# Designing a nanobody against a DUF2288 protein

The target is a DUF2288 domain-containing protein from a Cellvibrionales bacterium.

Target sequence: MNDNMLDNIYEQTSKIAWRELARFFAGGKVLLVDNSLNLVEVAAAVSSDSTKVVSQWVGANQLAAVSDEQALDWHQKDEHLWAVVTAPWVLVQLIKKQ

Starting nanobody, numbered sequentially rather than by an antibody scheme: QVQLVESGGSLVQPGGSLRLSCAASGRTLSNYNVGWFRQAPGKEREFVAAIRFLTGKTNYADSAKGRFTLSRDNTKNTVYLQMNSLKPDDTAVYYCAANDEYTIKYSVEEYDYWGQGTQVTVSS

Predicted starting complex, target first:
């Protein structure tokens, strides 16, 4: 995994309204990344099919599908999230509040 | 929380060089952007340069381009600002700052963590 790959993923990472992700959520394609992790590094690992580290994050509840309860809450609040696409997935992470 | 401490500020002659350091403690900088800002007497704090610590990607203010180089040392959790061809207009207190945004930011209000500053004086 090199700096050029990571920089490209950084450039594709943006803030988006949860409501814009409804069809990806309906397809089961949205993954929530815990704030303890760097979203860009997670996206790179998923993109590279790095099964071991991805399995470790899943096992530690640091990477998981978005639940129906979370999706409803985020929809009602018009929540905005960090997001990056690594096909077929959309990875999201809560924006840290100041 | 991350704590930032600047060092390396001193008196130098015009045309001289100086290297500033920003050492971080409390947390690794791997998920942070680190920026340098400066404040001359009677002026507002202004952006100088920033680095994405993980990849080393940098952005510079126009006043710094070609003269200043920003780098990092992952093992020392430290960012360096190498300043060459110094001019009296570079005289200021230099501050390092950090945020954990995925995009590099250029304004003071976008940075959450600040050092105490280090004085750079370029004699006329």
């Amino acid at each position: 995994m090199n700096d050029n790959m990571l920089d490209n993923i950084y450039e594709q990472t943006s803030k988006i309204a949860w409501r814009e992700l409804a069809r990806f959520f309906a397809g089961g394609k949205v993954l929530l990344v815990d704030n303890s992790l760097n979203l860009v590094e997670v996206a790179a690992a998923v993109s590279s099919d790095s099964t071991k580290v991805v399995s470790q994050w899943v096992g530690a509840n640091q990477l998981a599908a978005v639940s129906d309860e979370q999706a409803l809450d985020w929809h009602q609040k018009d929540e905005h999230l960090w997001a990056v696409v690594t096909a077929p997935w959309v990875l999201v992470q809560l924006i840290k509040k100041q | 929380q991350v704590q930032l401490v600047e060092s390396g500020g001193s008196l130098v002659q015009p045309g001289g060089s100086l290297r500033l350091s920003c050492a971080a403690s409390g947390r690794t900088l791997s998920n942070y952007n680190v920026g340098w800002f400066r404040q001359a007497p009677g002026k507002e704090r202004e952006f100088v340069a920033a680095i994405r610590f993980l990849t080393g990607k940098t952005n510079y203010a126009d006043s710094a381009k070609g003269r200043f180089t920003l780098s990092r040392d992952n093992t020392k959790n430290t960012v360096y600002l190498q300043m060459n061809s110094l001019k009296p207009d570079d005289t200021a207190v230099y501050y390092c700052a950090a945020n954990d945004e995925y995009t590099i930011k250029y304004s003071v209000e976008e940075y959450d963590y600040w050092g105490q500053g280090t004085q750079v004086t370029v004699s006329s």

All structures and binding effects here are model predictions, and experiments might show something different.

## CDR3 and the target's W82

The first step is T103W+D112N, both in the binder's CDR3. T103 grazes the target's W82, and D112 hydrogen-bonds to its Q98. Is predicted binding stronger or weaker? Much weaker, with no reliable pose, so the starting design remains the current lead. Tryptophan may be too bulky here, though the lost charge could also matter.

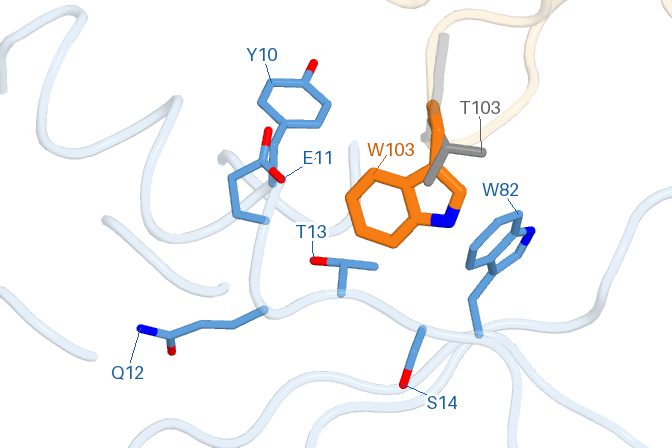
T103W near Y10, T13 and W82, with the old side chain gray, the new one orange and target residues blue. These views use one predicted model apiece and draw its polar contacts as dashes; the description keeps to bonds found in a majority of the models.

Next comes K57R+E101G. K57, in CDR2, rests against target D7 and forms a salt bridge with E11, while E101, in CDR3, pairs with target K15 and lies against W82. Where does the variant land relative to the current lead? Far below it in the prediction, without a dependable placement. Arginine keeps the charge but changes its geometry, and glycine removes a side chain; either could be responsible.

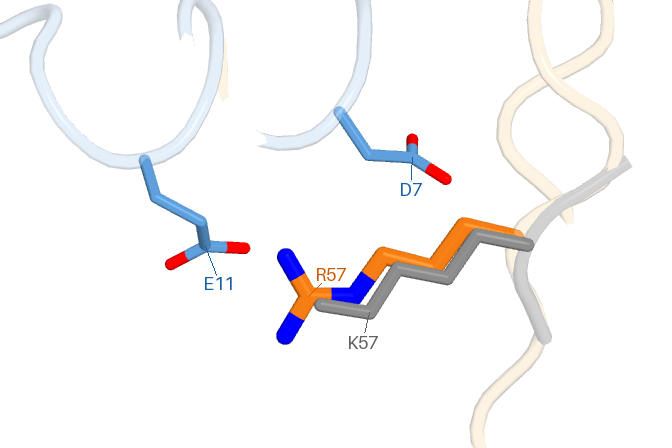
K57R with target D7 and E11.

E101L+V108P replaces that same glutamate, along with a CDR3 valine that has no lasting target contact. Is modelled binding worse or better? Better, and this becomes the current lead. L101 still lies against W82, so the K15 salt bridge appears dispensable. P108 makes no steady contact either, but may stiffen the loop. Neither substitution can be credited alone.

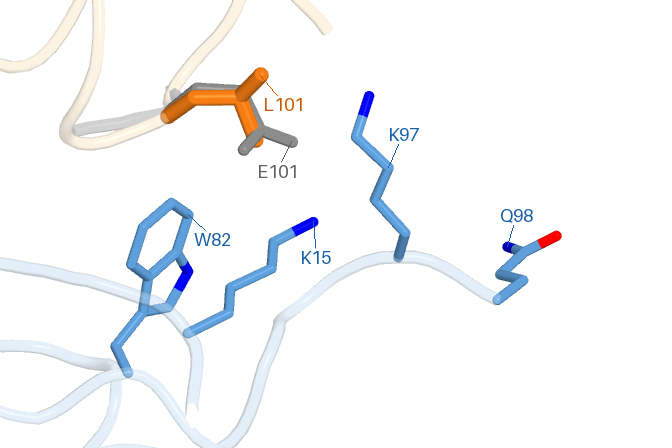
E101L with target K15 and W82.

## CDR2 and CDR1 against the target's helices and loops

L54H+T55I alters CDR2. L54 sits against target Y10 and E41, while T55 nestles against helix residues D3, L6 and D7, hydrogen-bonding to D7. What is the expected outcome? Probably much diminished binding, as no convincing pose emerges. Isoleucine lacks the hydroxyl that likely serves D7, although the histidine's part is not separated here.

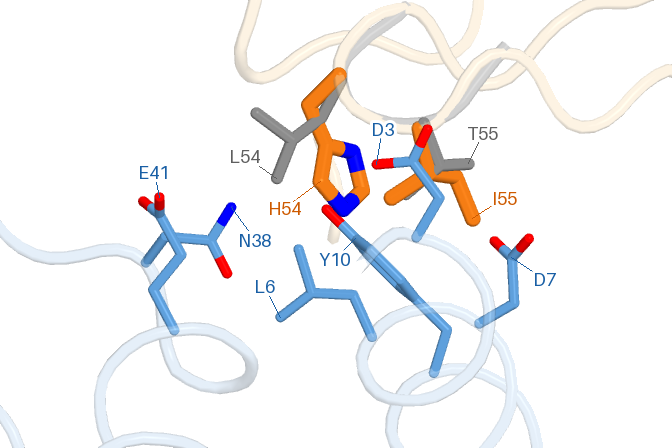
L54H+T55I with target L6, D7, Y10 and E41.

In N31L+D100N, CDR1 gives up an asparagine that hydrogen-bonds to and rests on target N38, and CDR3 an aspartate that brushes target K96. Should we expect stronger or weaker binding? Far weaker, with the placement uncertain. Leucine's side chain cannot hydrogen-bond, which is one plausible cause.

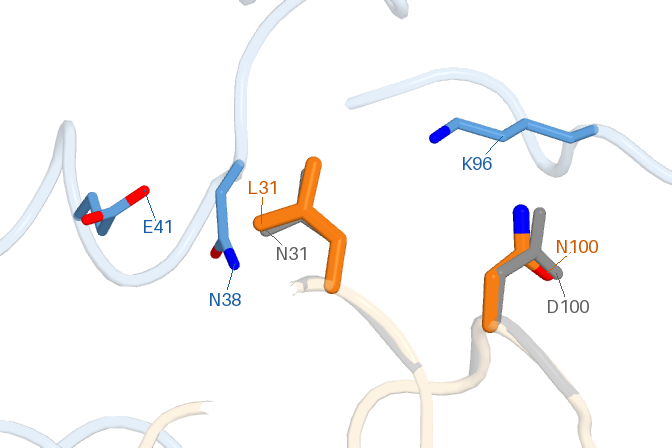
N31L+D100N with target N38 and K96.

## The surface around binder Y102

Now take L101Q+Y102D. L101 touches target W82. Y102, also in CDR3, fits against target Y10, T13, L39, V40, W82 and Q93, and hydrogen-bonds to Q93 and the L39 backbone. Where does this variant fall against the current lead? Far below, by prediction, and without a trustworthy pose. A short, charged aspartate seems poorly suited to this largely nonpolar patch.

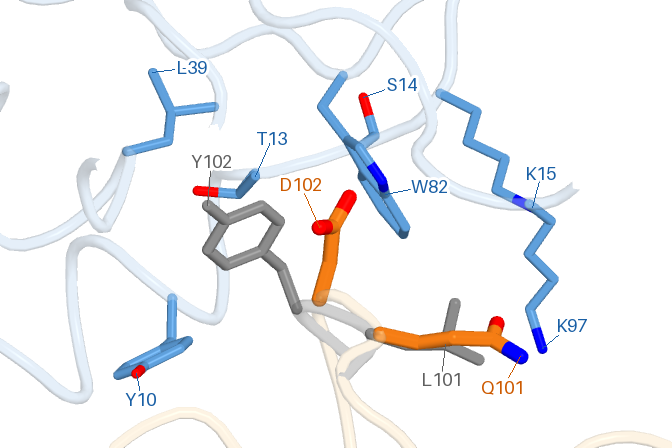
L101Q+Y102D with target Y10, T13, L39 and W82.

K57L+Y102V replaces the lysine paired with target E11 and that same tyrosine. Is computed binding worse or better? Much worse, and the model cannot settle on a complex. Both replacements are hydrophobic, but leucine cannot form the salt bridge, and valine probably leaves much of the ring's space empty.

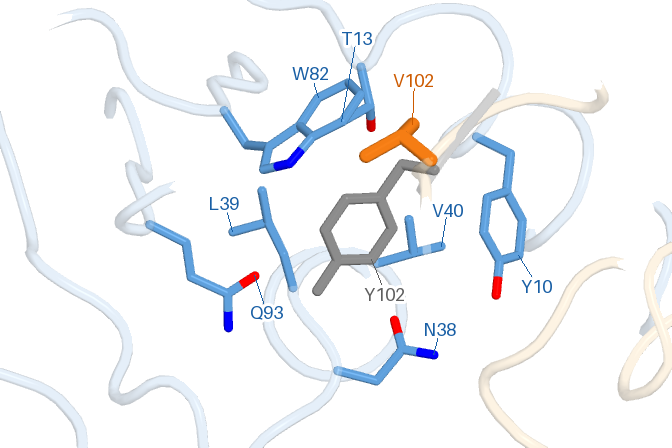
Y102V with target Y10, L39, W82 and Q93.

T55D+D100E changes the threonine bonded to target D7 and lengthens the aspartate near target K96. What should happen to binding? It is predicted to fall sharply, leaving no reliable pose. A negative charge beside the target's D3 and D7 would likely be repelled.

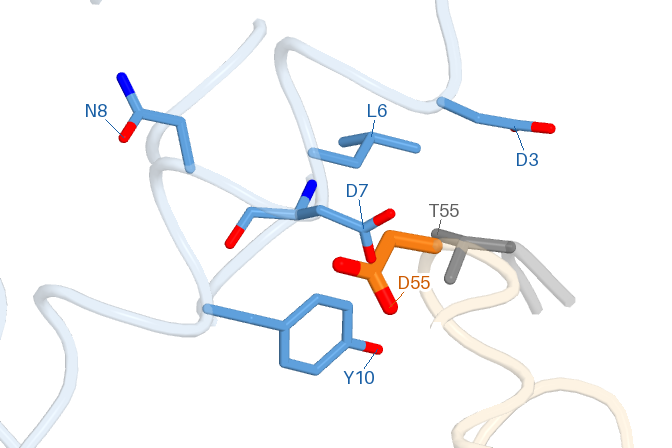
T55D with target D3, L6 and D7.

Y102E+D112S pairs another replacement of the tyrosine between target Y10 and W82 with one at D112, which has no steady contact in the current lead. Stronger or weaker? The prediction is far weaker, with no clear docking position. Glutamate reaches further than aspartate, but presumably still puts charge where an aromatic ring fits.

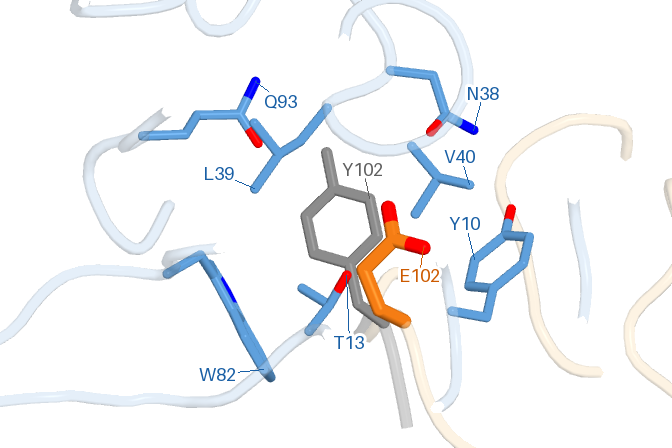
Y102E with target Y10, L39, W82 and Q93.

## From the target's Y10 to W82

With L54S+T55D, the binder changes its leucine against target Y10 and E41 and its threonine against D7. Does the variant land above or below the current lead? It is modelled far below, its pose unresolved. Serine offers less packing surface, and this second loss with T55D fits the idea of repulsion by the acidic helix.

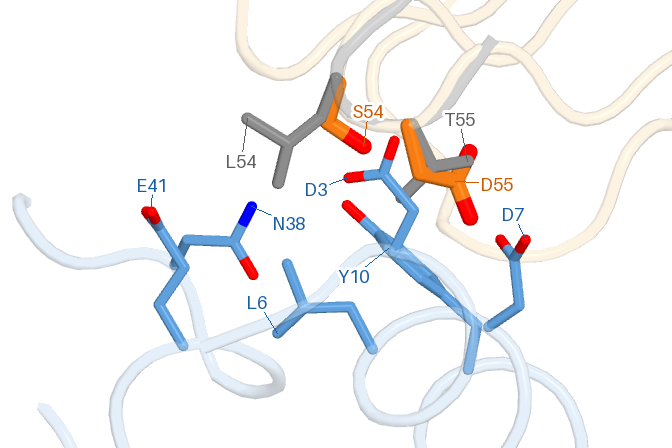
L54S+T55D with target D3, D7, Y10 and E41.

N31T+R52Y replaces the partner of target N38 and a CDR2 arginine that forms a salt bridge with target D7 and leans on Y10. Is predicted binding worse or better? Far worse, and no credible complex forms. Tyrosine cannot supply the positive charge, and threonine may be too short to reach N38.

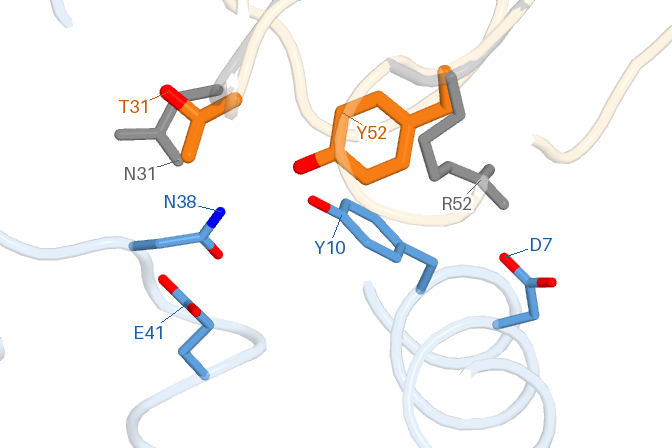
N31T+R52Y with target D7, Y10 and N38.

D100N+Y102F neutralizes the aspartate near target K96 and removes the tyrosine hydroxyl from beside target L39 and Q93. What outcome do you expect? Probably a large loss of binding, with no dependable pose. The ring alone may not be enough, but D100N also appeared in an earlier losing pair, so the cause stays open.

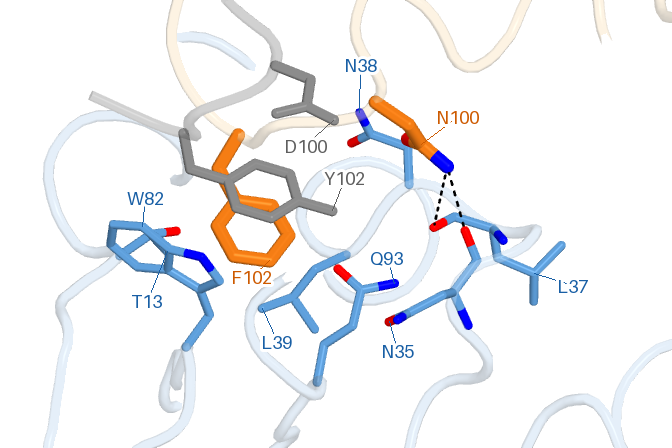
D100N+Y102F with target L37, L39, W82 and Q93.

L101M+D112Y swaps the leucine on target W82 for another nonpolar residue and puts a ring at a position with no steady contact. Is modelled binding stronger or weaker? Much weaker, and the placement is unreliable. The contacts offer no clear explanation.

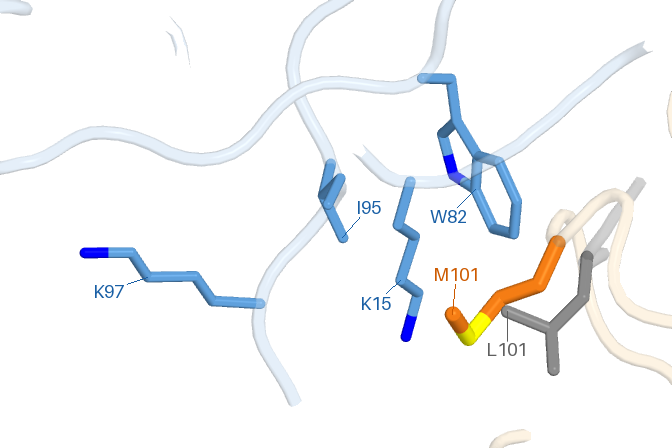
L101M with target K15 and W82.

L54H+L101G replaces two leucines, one against target Y10 and E41, the other against W82. Where does it land relative to the current lead? Above it in the prediction, and both substitutions carry forward. H54 keeps the packing and adds hydrogen bonds to Y10 and E41, while G101 only grazes W82. Histidine's polar ring plausibly suits these partners, though its effect is not isolated. Both new residues appeared in earlier losses, which casts suspicion on their companions then, T55I and K57R.

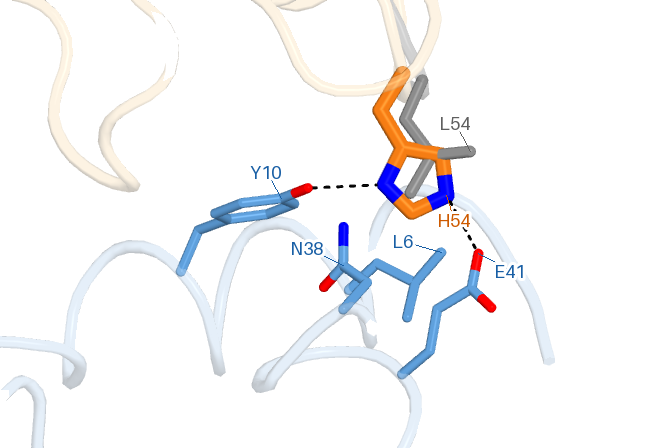
L54H with target L6, Y10, N38 and E41.

## The center and edges of the interface

Y102A+D112L removes the ring between target Y10 and W82, plus an aspartate that now brushes target Q98. Is binding expected to be worse or better? Far worse, with no convincing pose. Alanine likely forfeits most of the tyrosine's packing as well as its hydroxyl's bonding.

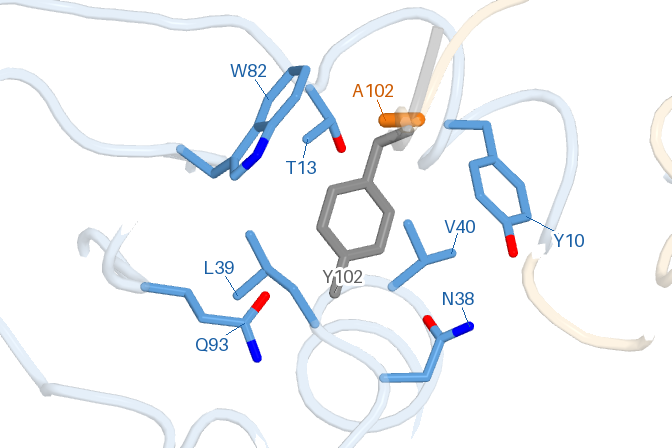
Y102A with target Y10, L39, W82 and Q93.

K57Y+G101W puts aromatic residues in place of the lysine paired with target E11 and the glycine near W82. What is the likely result? Greatly diminished binding in the model, which finds no firm placement. Losing the salt bridge could account for it, and tryptophan may also crowd the loop.

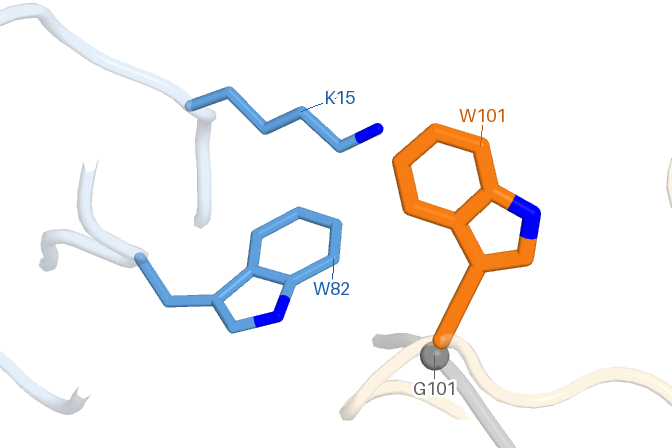
G101W with target K15 and W82.

N31L+T103F replaces the asparagine bonded to target N38 and a threonine lightly touching target T13 and W82. Stronger or weaker? Predicted binding is much weaker, and the pose is in doubt. This echoes earlier losses with leucine at 31 and a large ring at 103, without telling them apart.

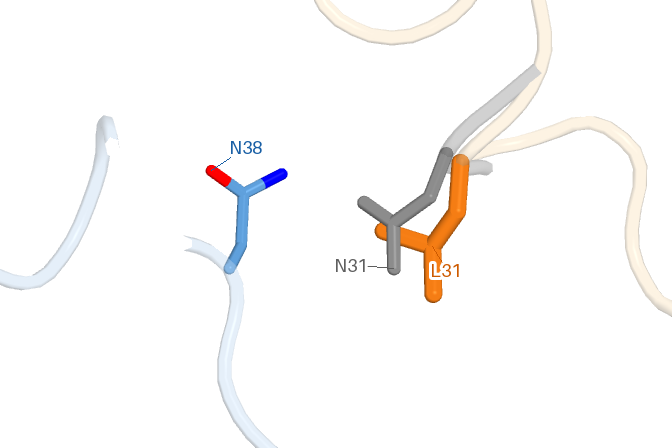
N31L with target N38.

R52K+G101S keeps a positive charge where arginine meets target D7 and Y10, and adds a small side chain near W82. Where does it stand against the current lead? Far below in the computation, lacking a reliable pose. Lysine may not reproduce arginine's flat, broad contact, though serine could also alter the loop.

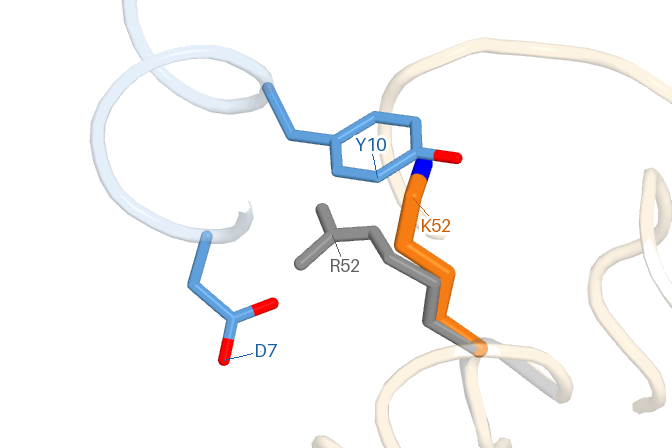
R52K with target D7 and Y10.

K57E+D112A reverses the charge facing target D7 and E11 and trims the aspartate near Q98. Is predicted binding worse or better? Much worse, with no settled complex. Glutamate would probably be repelled by both acidic helix residues.

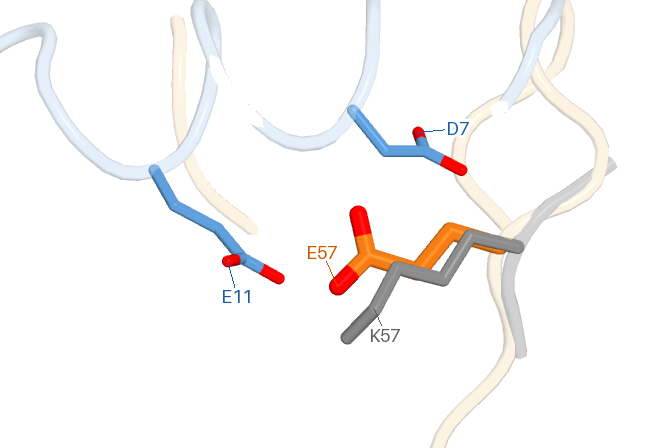
K57E with target D7 and E11.

## The interface as a whole

The best design carries L54H+E101G+V108P relative to the start. It is predicted to bind far better than the starting nanobody, although its modelled interface is only moderately confident.

Final sequence: QVQLVESGGSLVQPGGSLRLSCAASGRTLSNYNVGWFRQAPGKEREFVAAIRFHTGKTNYADSAKGRFTLSRDNTKNTVYLQMNSLKPDDTAVYYCAANDGYTIKYSPEEYDYWGQGTQVTVSS

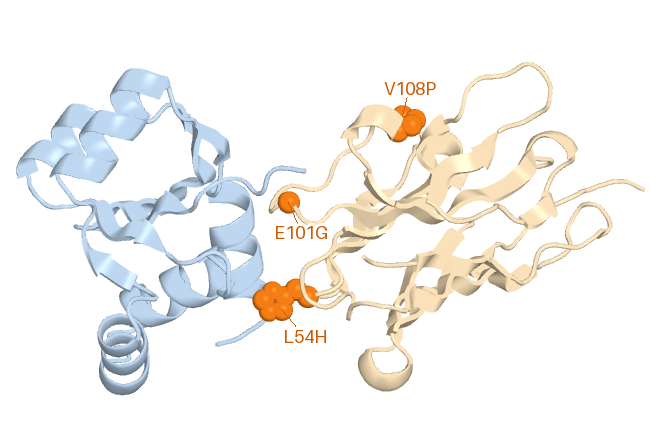
The final complex, with the target pale blue, the binder pale orange and side chains that differ from the start as orange spheres.

Every step changed two positions, so single-residue preferences are inferences. The predictions favor tyrosine at binder position 102, with its ring among target Y10, T13, L39, V40 and W82 and hydrogen bonds to Q93 and the L39 backbone. Against the target's acidic helix, they favor binder R52 and K57 for salt bridges to D7 and E11, and a small, hydroxyl-bearing T55. Binder H54 offers both packing and hydrogen bonds to target Y10 and E41, and binder N31 supplies a polar partner for target N38.

Position 101 can be leucine or glycine and seems to need no salt bridge, while proline is accepted at 108. The predictions argue against acids at 55, 57 or 102, large rings at 103, and assuming that similar residues are interchangeable: variants with R52K, K57R or Y102F all fared far worse. Changes at D100 and D112 appeared only in losing pairs, so both are best retained despite their faint contacts.